# Mutating an antibody Fv against a putative bacteriophage-related protein

The Fv covers a surface of loops, a short helical stretch and a strand edge, extending to the target's charged C-terminal tail. The target is a putative bacteriophage-related protein from the PVC group, possibly a single domain of it. All structures and binding effects described here are computed, and none is measured.

Target sequence: MAREVGFASDERLPPPGTIITRPYKGRTLHVRVLATGFEHDGTVYTSLSAVAKAITGSHCNGFRFFRLDAKDGAE

Starting design: VH: QVQLVQSGAEVKKPGASVKVSCKASGYTFTIQFIHWVRQAPGQGLEWMGYIDHIDGDTEYNQKFKDRVTMTRDTSTSTVYMELSSLRSEDTAVYYCARDGPGSRAMRYWGQGTLVTVSS VL: DVVMTQSPLSLPVTLGQPASISCRSSQSLDDEDFGGELHWFQQRPGQSPRRLIYKISNRASGVPDRFSGSGSGTDFTLKISRVEAEDVGVYYCSQSSVNSPTFGGGTKVEIK

A model of the two together, with the target as the first chain:
Amino acid sequence: MAREVGFASDERLPPPGTIITRPYKGRTLHVRVLATGFEHDGTVYTSLSAVAKAITGSHCNGFRFFRLDAKDGAE
Amino acid sequence: QVQLVQSGAEVKKPGASVKVSCKASGYTFTIQFIHWVRQAPGQGLEWMGYIDHIDGDTEYNQKFKDRVTMTRDTSTSTVYMELSSLRSEDTAVYYCARDGPGSRAMRYWGQGTLVTVSS
Amino acid sequence: DVVMTQSPLSLPVTLGQPASISCRSSQSLDDEDFGGELHWFQQRPGQSPRRLIYKISNRASGVPDRFSGSGSGTDFTLKISRVEAEDVGVYYCSQSSVNSPTFGGGTKVEIK
């Protein structure tokens, strides 16, 4: 169950179709933003935190993990 | 200008709970995390947890995980920290703090709330 | 958890002289996997902490240019080029990452 980007949405999310990337333990993680969810390694998740938990094994905030929690140059 | 205003001092007995509020003004209640940090008398700063005020997601310091609950009320731009099963060593000033928009540095700090736990 | 170790714990300084505070993290903050941020806070007597330096070397708004931060990896330094009376207080380094932020133990700056 995923939230559509752009409707009562979290402004931290990039638009559907975007590939979020970050380096992690020697590889580059890829998460595709869907209209209703997030796809990583062939599995669809309802939140970025669910993706991050699947990757790391414990809860962490998905926006912080994927570095969507701050705007460059905003300070 | 951004301000974080906390609820007033509390005196509690061991075993009770305390709920401290932190009301934000002068900014949009948006993409930032609100932290709770405490400081026992004469001691350093100790991070207790944060709440993502947009979706209510929380992260707690393992030390407090079984006793702390953080919540928010977006309609009033207020976050809360509740600490249960209080002990004398929980006597401290409790601060709320908010990240800045371009970093995870706690840019804005509340005035602090003294919680005294005594029999 | 990332342990932040500060030295010295107490730093008596003469007015007008420089001061230097060291902060060391138990793991590299430069690691792209970790994505850590290093910050400095000042707490004057009786006051709330105040953000002083963020992301190693950026002075927060209203912070005098006598304050500077530097470092990389696991070793970080806060310098005050000429200590003034208003600089008395406790200074904390802090790391922020995906997981739990942590603080150093503090360095108390006093005028001797």

Numbering runs sequentially along each chain. Binder residues are marked VH or VL, and unmarked residues belong to the target. Each step starts from the best design so far, which changes only when mutations are carried forward.

## Step 1: VH I31->M/P101->S/R107->D, VL S96->G

VH I31->M/P101->S/R107->D with VL S96->G likely gives a far poorer binder than the starting design. Originally, VH I31 packs on R12, VH P101 shares a backbone hydrogen bond with K71, and VH R107 forms a salt bridge with E75. The variant has no reliable pose, possibly in part because aspartate would repel E75.

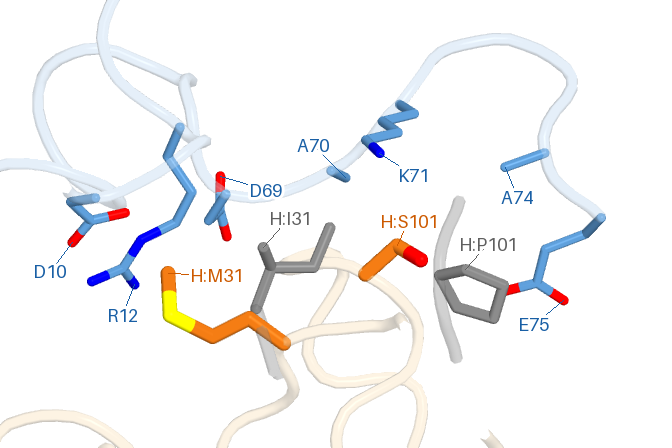
VH P101->S/I31->M near target R12, K71 and A74, with old side chains gray, new ones orange and target residues blue. In every panel, a dashed line is a polar contact in that particular model; the description keeps to bonds found in a majority of the models.

## Step 2: VH Q32->E/R104->W

The VH Q32->E/R104->W variant's predicted affinity drops sharply. VH Q32 only grazes D69, whereas VH R104 forms a salt bridge with it and hydrogen-bonds to the R64 backbone. Tryptophan cannot keep that salt bridge, but with no dependable model of the complex, the cause stays open.

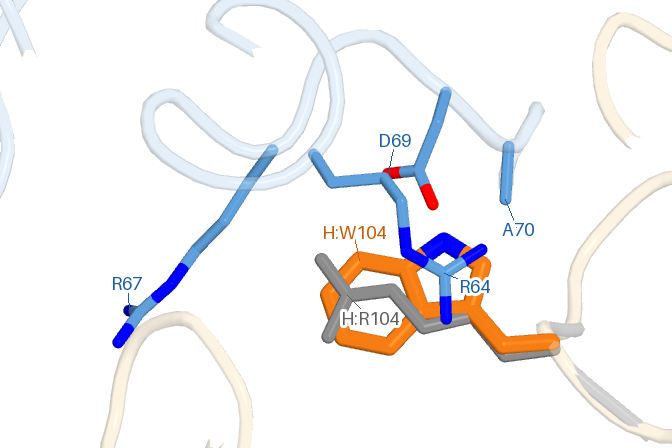
VH R104->W near target R64, R67 and D69.

## Step 3: VH G100->F/R104->I

The VH G100->F/R104->I mutant looks like a large setback for predicted binding. Isoleucine lacks the polar groups that VH R104 offers R64 and D69, and phenylalanine may crowd the loop where VH G100 skims E75. The variant cannot be placed with confidence.

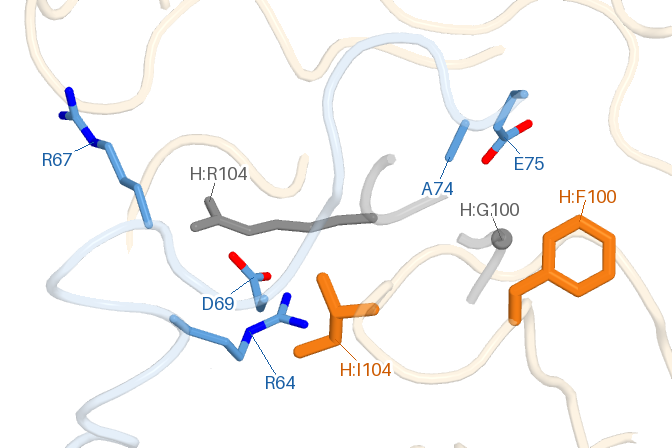
VH R104->I/G100->F near target R64, D69 and E75.

## Step 4: VH I54->M/D57->N/R104->S, VL Y54->M

With VH I54->M/D57->N/R104->S and VL Y54->M, computed affinity appears much lower than that of the best design so far. The mutations disturb VH I54 against R12, VH D57's hydrogen bonds to H59 and N61, VH R104's salt bridge, and VL Y54 against E75. No clear pose emerges to separate their effects.

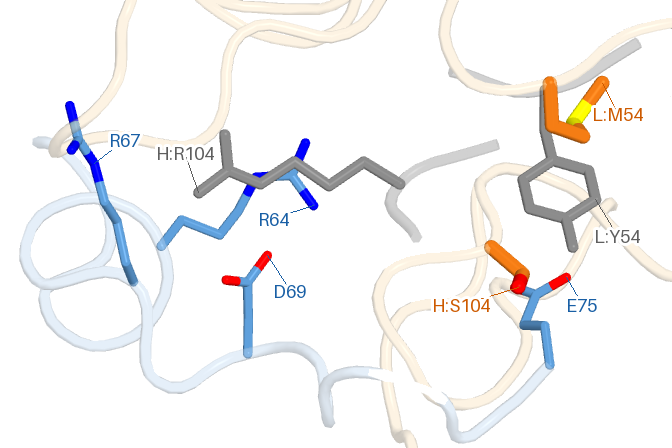
VH R104->S and VL Y54->M near target R64, D69 and E75.

## Step 5: VH Y50->A, VL V98->I

The binder is changed by VH Y50->A and VL V98->I, and predicted binding is impaired. VH Y50 packs on N61 and R64, and VL V98 on C60, R64 and F65. Losing the aromatic ring may leave a gap, although the variant's placement is uncertain.

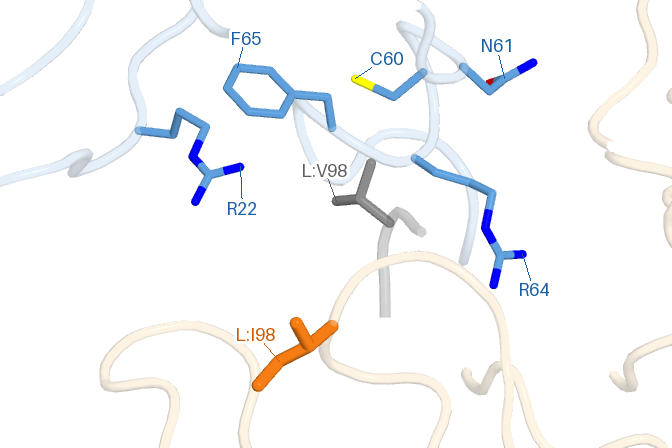
VL V98->I near target C60, R64 and F65.

## Step 6: VH F33->L/D52->W

Carrying VH F33->L/D52->W, the binder is expected to interact far more weakly. VH F33 lies against N61, R64 and D69, while VH D52 forms a salt bridge with R12 and a hydrogen bond with N61. No credible pose results, and a bulky, neutral tryptophan plausibly suits this polar site badly.

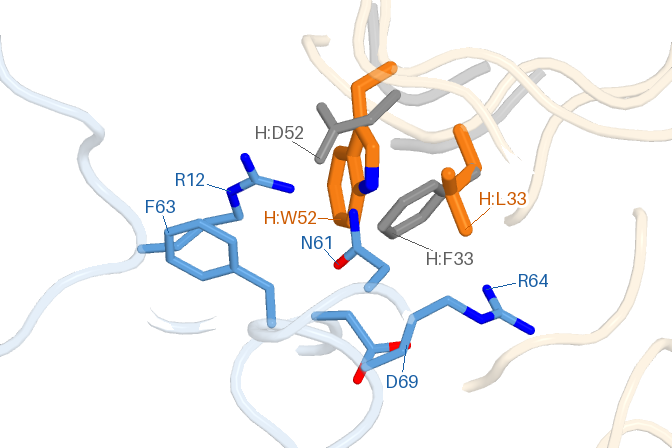
VH D52->W/F33->L near target R12, N61 and R64.

## Step 7: VH P101->F/G102->N, VL E32->Y/F34->G

VH P101->F/G102->N with VL E32->Y/F34->G likely makes a much poorer binder. The backbones of VH P101, VH G102 and VL E32 originally bond to K71, E75 and R67, respectively. Exchanging proline and glycine may reshape the loops, but the modelled complex is too uncertain to tell.

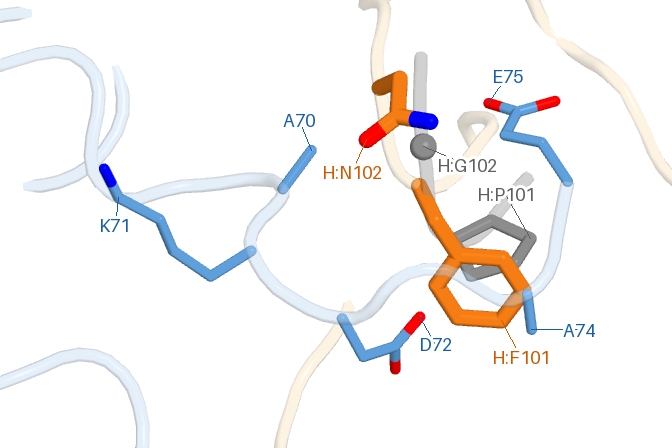
VH P101->F/G102->N near target K71, A74 and E75.

## Step 8: VH T58->L/R107->H, VL E32->M/D33->E

Computed affinity decreases for the VH T58->L/R107->H, VL E32->M/D33->E variant. Mostly neutral histidine is a doubtful substitute in the VH R107 salt bridge with E75. A longer side chain may also upset VL D33's fit against R22, Y24 and K25. The binding mode is unresolved.

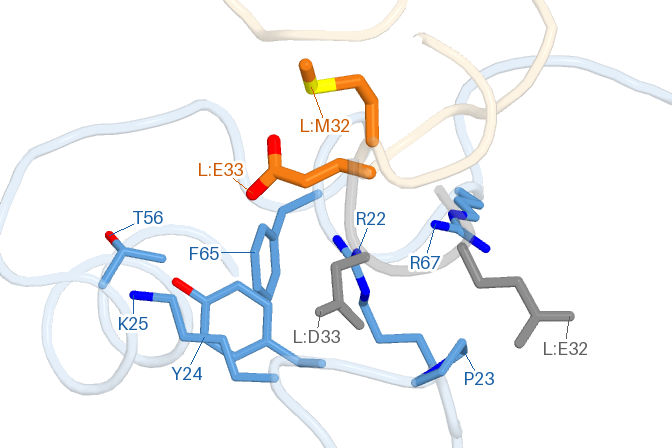
VL D33->E/E32->M near target R22, Y24, K25 and R67.

## Step 9: VH I31->F/P101->S/G102->S/S103->Y

The VH I31->F/P101->S/G102->S/S103->Y mutant looks considerably worse in the predictions. Three mutations rewrite the CDR-H3 stretch that hydrogen-bonds to K71 and E75, and the other enlarges the residue against R12. The hold on the target's tail may suffer, though no trustworthy pose shows this.

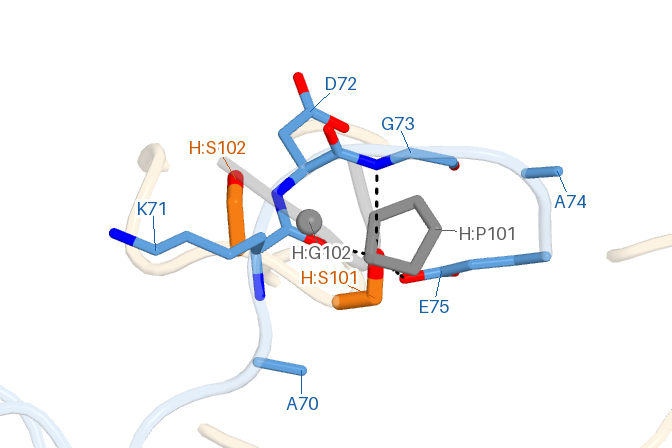
VH P101->S/G102->S near target K71, A74 and E75.

## Step 10: VH Q32->E/R104->W/A105->S, VL E32->Y

With VH Q32->E/R104->W/A105->S and VL E32->Y, predicted affinity appears higher than that of the best design so far. All four mutations are carried forward.

Where glutamine only grazed D69, VH E32 forms a salt bridge with R12 and a hydrogen bond to the A70 backbone, despite the like charge of D69 nearby. VH W104 gives up the salt bridge to D69 but hydrogen-bonds to it and packs on R64 and R67, removing a positive charge from beside R64. VL Y32 keeps the backbone bond to R67 and adds packing on R22 and R67, while VH S105 just brushes E75. Elsewhere, VH T30 gains hydrogen bonds to D72, and VH G102 and VH S103 lose their backbone bonds to E75.

VH Q32->E/R104->W alone fares badly in step 2, so the gain apparently requires VH A105->S, VL E32->Y or both.

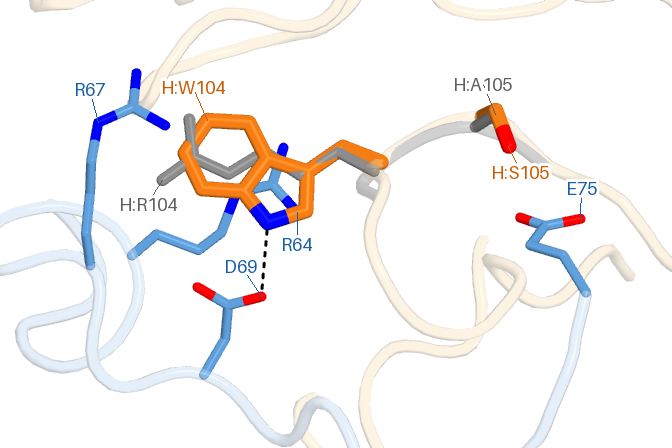
VH R104->W/A105->S near target R64, R67, D69 and E75.

## Step 11: VH P101->S/W104->M, VL Y32->E/V98->P

The binder receives VH P101->S/W104->M and VL Y32->E/V98->P, and a large loss of binding is predicted. Two aromatic rings that pack on R67 disappear, and VH P101 against G73 and VL V98 against R64 and F65 are replaced. Lost packing is a plausible cause, but no firm pose is found.

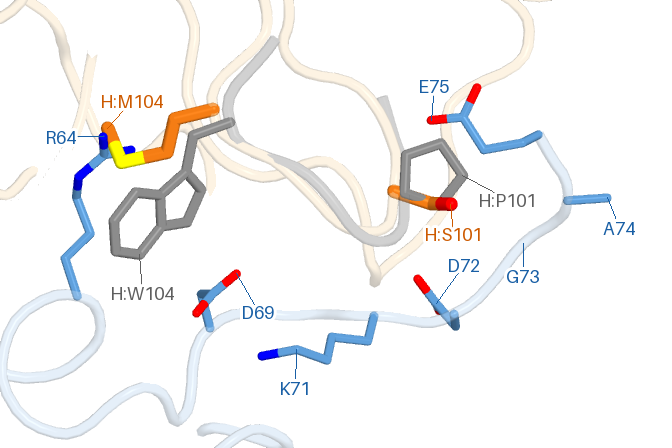
VH P101->S/W104->M near target R64, D69 and G73.

## Step 12: VH P101->M, VL S97->E

Carrying VH P101->M and VL S97->E, the binder forms a much weaker modelled interaction. VH P101 rests on G73, and the VL S97 backbone bonds to R64. The variant's position is ill defined. Every variant replacing this proline fares badly, suggesting a role in loop shape, though none changes it alone.

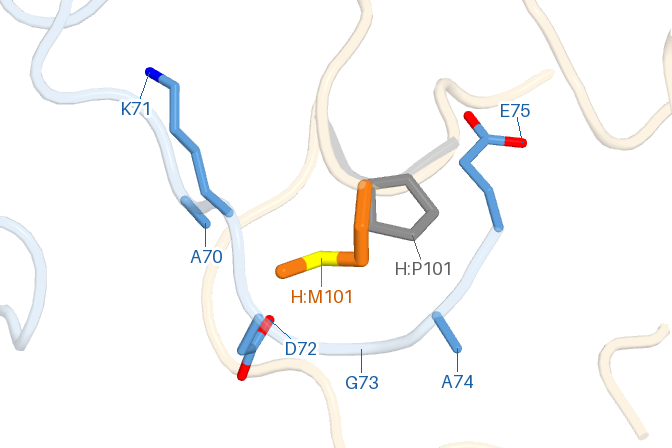
VH P101->M near target K71, G73 and E75.

## Step 13: VH T28->I/F33->S/S105->Y/Y108->F

VH T28->I/F33->S/S105->Y/Y108->F likely yields a far poorer binder. VH T28 and VH Y108 make no steady target contact, and VH S105 makes little. Removing the VH F33 ring from N61, R64 and D69 is a natural suspect, echoing step 6, but no convincing pose confirms it.

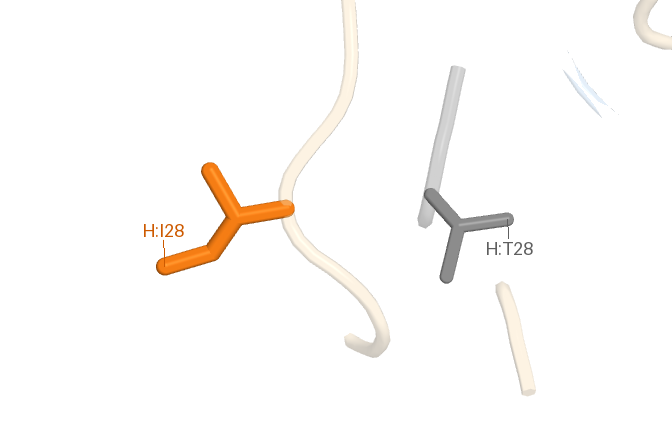
VH T28->I, with no target residue close enough to be drawn.

## Step 14: VL D33->V/G35->D

The VL D33->V/G35->D variant's predicted affinity increases, and both mutations are carried forward. VL V33 trades aspartate's salt bridge with R22 for a backbone hydrogen bond to it and packing on F65, a hydrophobic partner suited to valine. VL G35 grazed R67, whereas VL D35 has no steady contact.

Farther away, VH Y50 gains hydrogen bonds to H59 and N61 but stops packing on R64, and VH D99 loses its salt bridge with R64. The gain may therefore reflect a broader resettling of the interface.

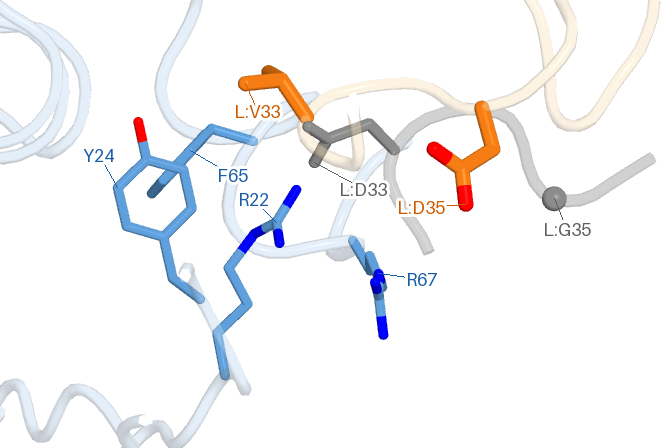
VL D33->V/G35->D near target R22, F65 and R67.

## Step 15: VH E32->Q/W104->M

The VH E32->Q/W104->M mutant looks like a large step backward in predicted binding. VH Q32 makes no steady contact, forfeiting the salt bridge with R12 and the bond to A70, while VH M104 packs on R64 as tryptophan did. VH T30 also loses its backbone bond to D72, and VH Y50 its hold on N61. The contacts point toward the lost glutamate, although the two mutations are not separated.

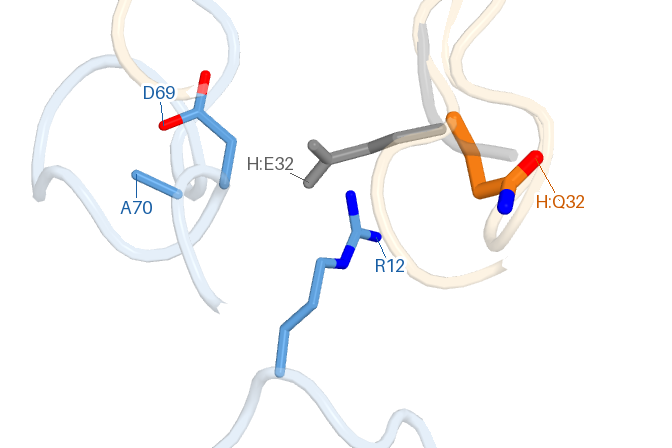
VH E32->Q near target R12, D69 and A70.

## The resulting design

The overall best is the step 14 design, carrying VH Q32->E/R104->W/A105->S and VL E32->Y/D33->V/G35->D. It is predicted to bind far better than the start, with moderate confidence in the modelled interface.

Final design: VH: QVQLVQSGAEVKKPGASVKVSCKASGYTFTIEFIHWVRQAPGQGLEWMGYIDHIDGDTEYNQKFKDRVTMTRDTSTSTVYMELSSLRSEDTAVYYCARDGPGSWSMRYWGQGTLVTVSS VL: DVVMTQSPLSLPVTLGQPASISCRSSQSLDDYVFDGELHWFQQRPGQSPRRLIYKISNRASGVPDRFSGSGSGTDFTLKISRVEAEDVGVYYCSQSSVNSPTFGGGTKVEIK

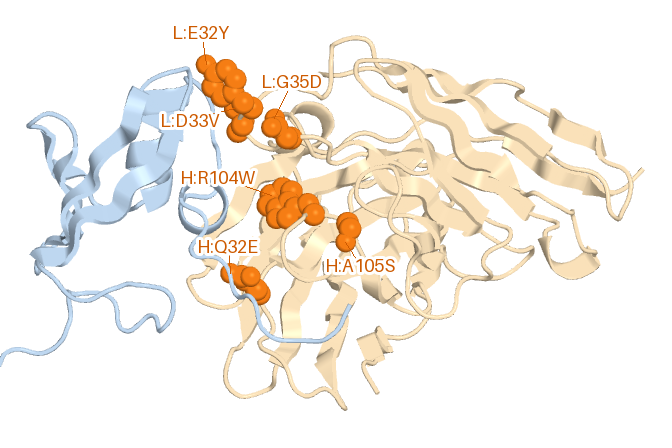
The final complex, with the target pale blue, the binder pale orange and side chains that differ from the start as orange spheres.

## What the target wants from a binder

The predictions favor acidic side chains around R12, supplied by VH E32, VH D52 and VH D55, and hydrogen-bonding groups facing H59, N61 and D72, supplied by VH Y50, VH D57 and VH T30. Around R64 and F65 they favor aromatic and hydrophobic packing from VH F33, VH W104, VL V33 and VL F34, with VL E37 pairing with the R64 charge. The terminal E75 suits basic partners, here VH R107 and VL R51.

The predictions argue against shrinking VH F33 or VH Y50, replacing VH P101, or removing the charges that meet R12 and E75. Because every step combines mutations, these preferences are inferences, and the favorable ones are best kept together: VH E32 and VH W104 accompany a predicted gain only alongside other changes.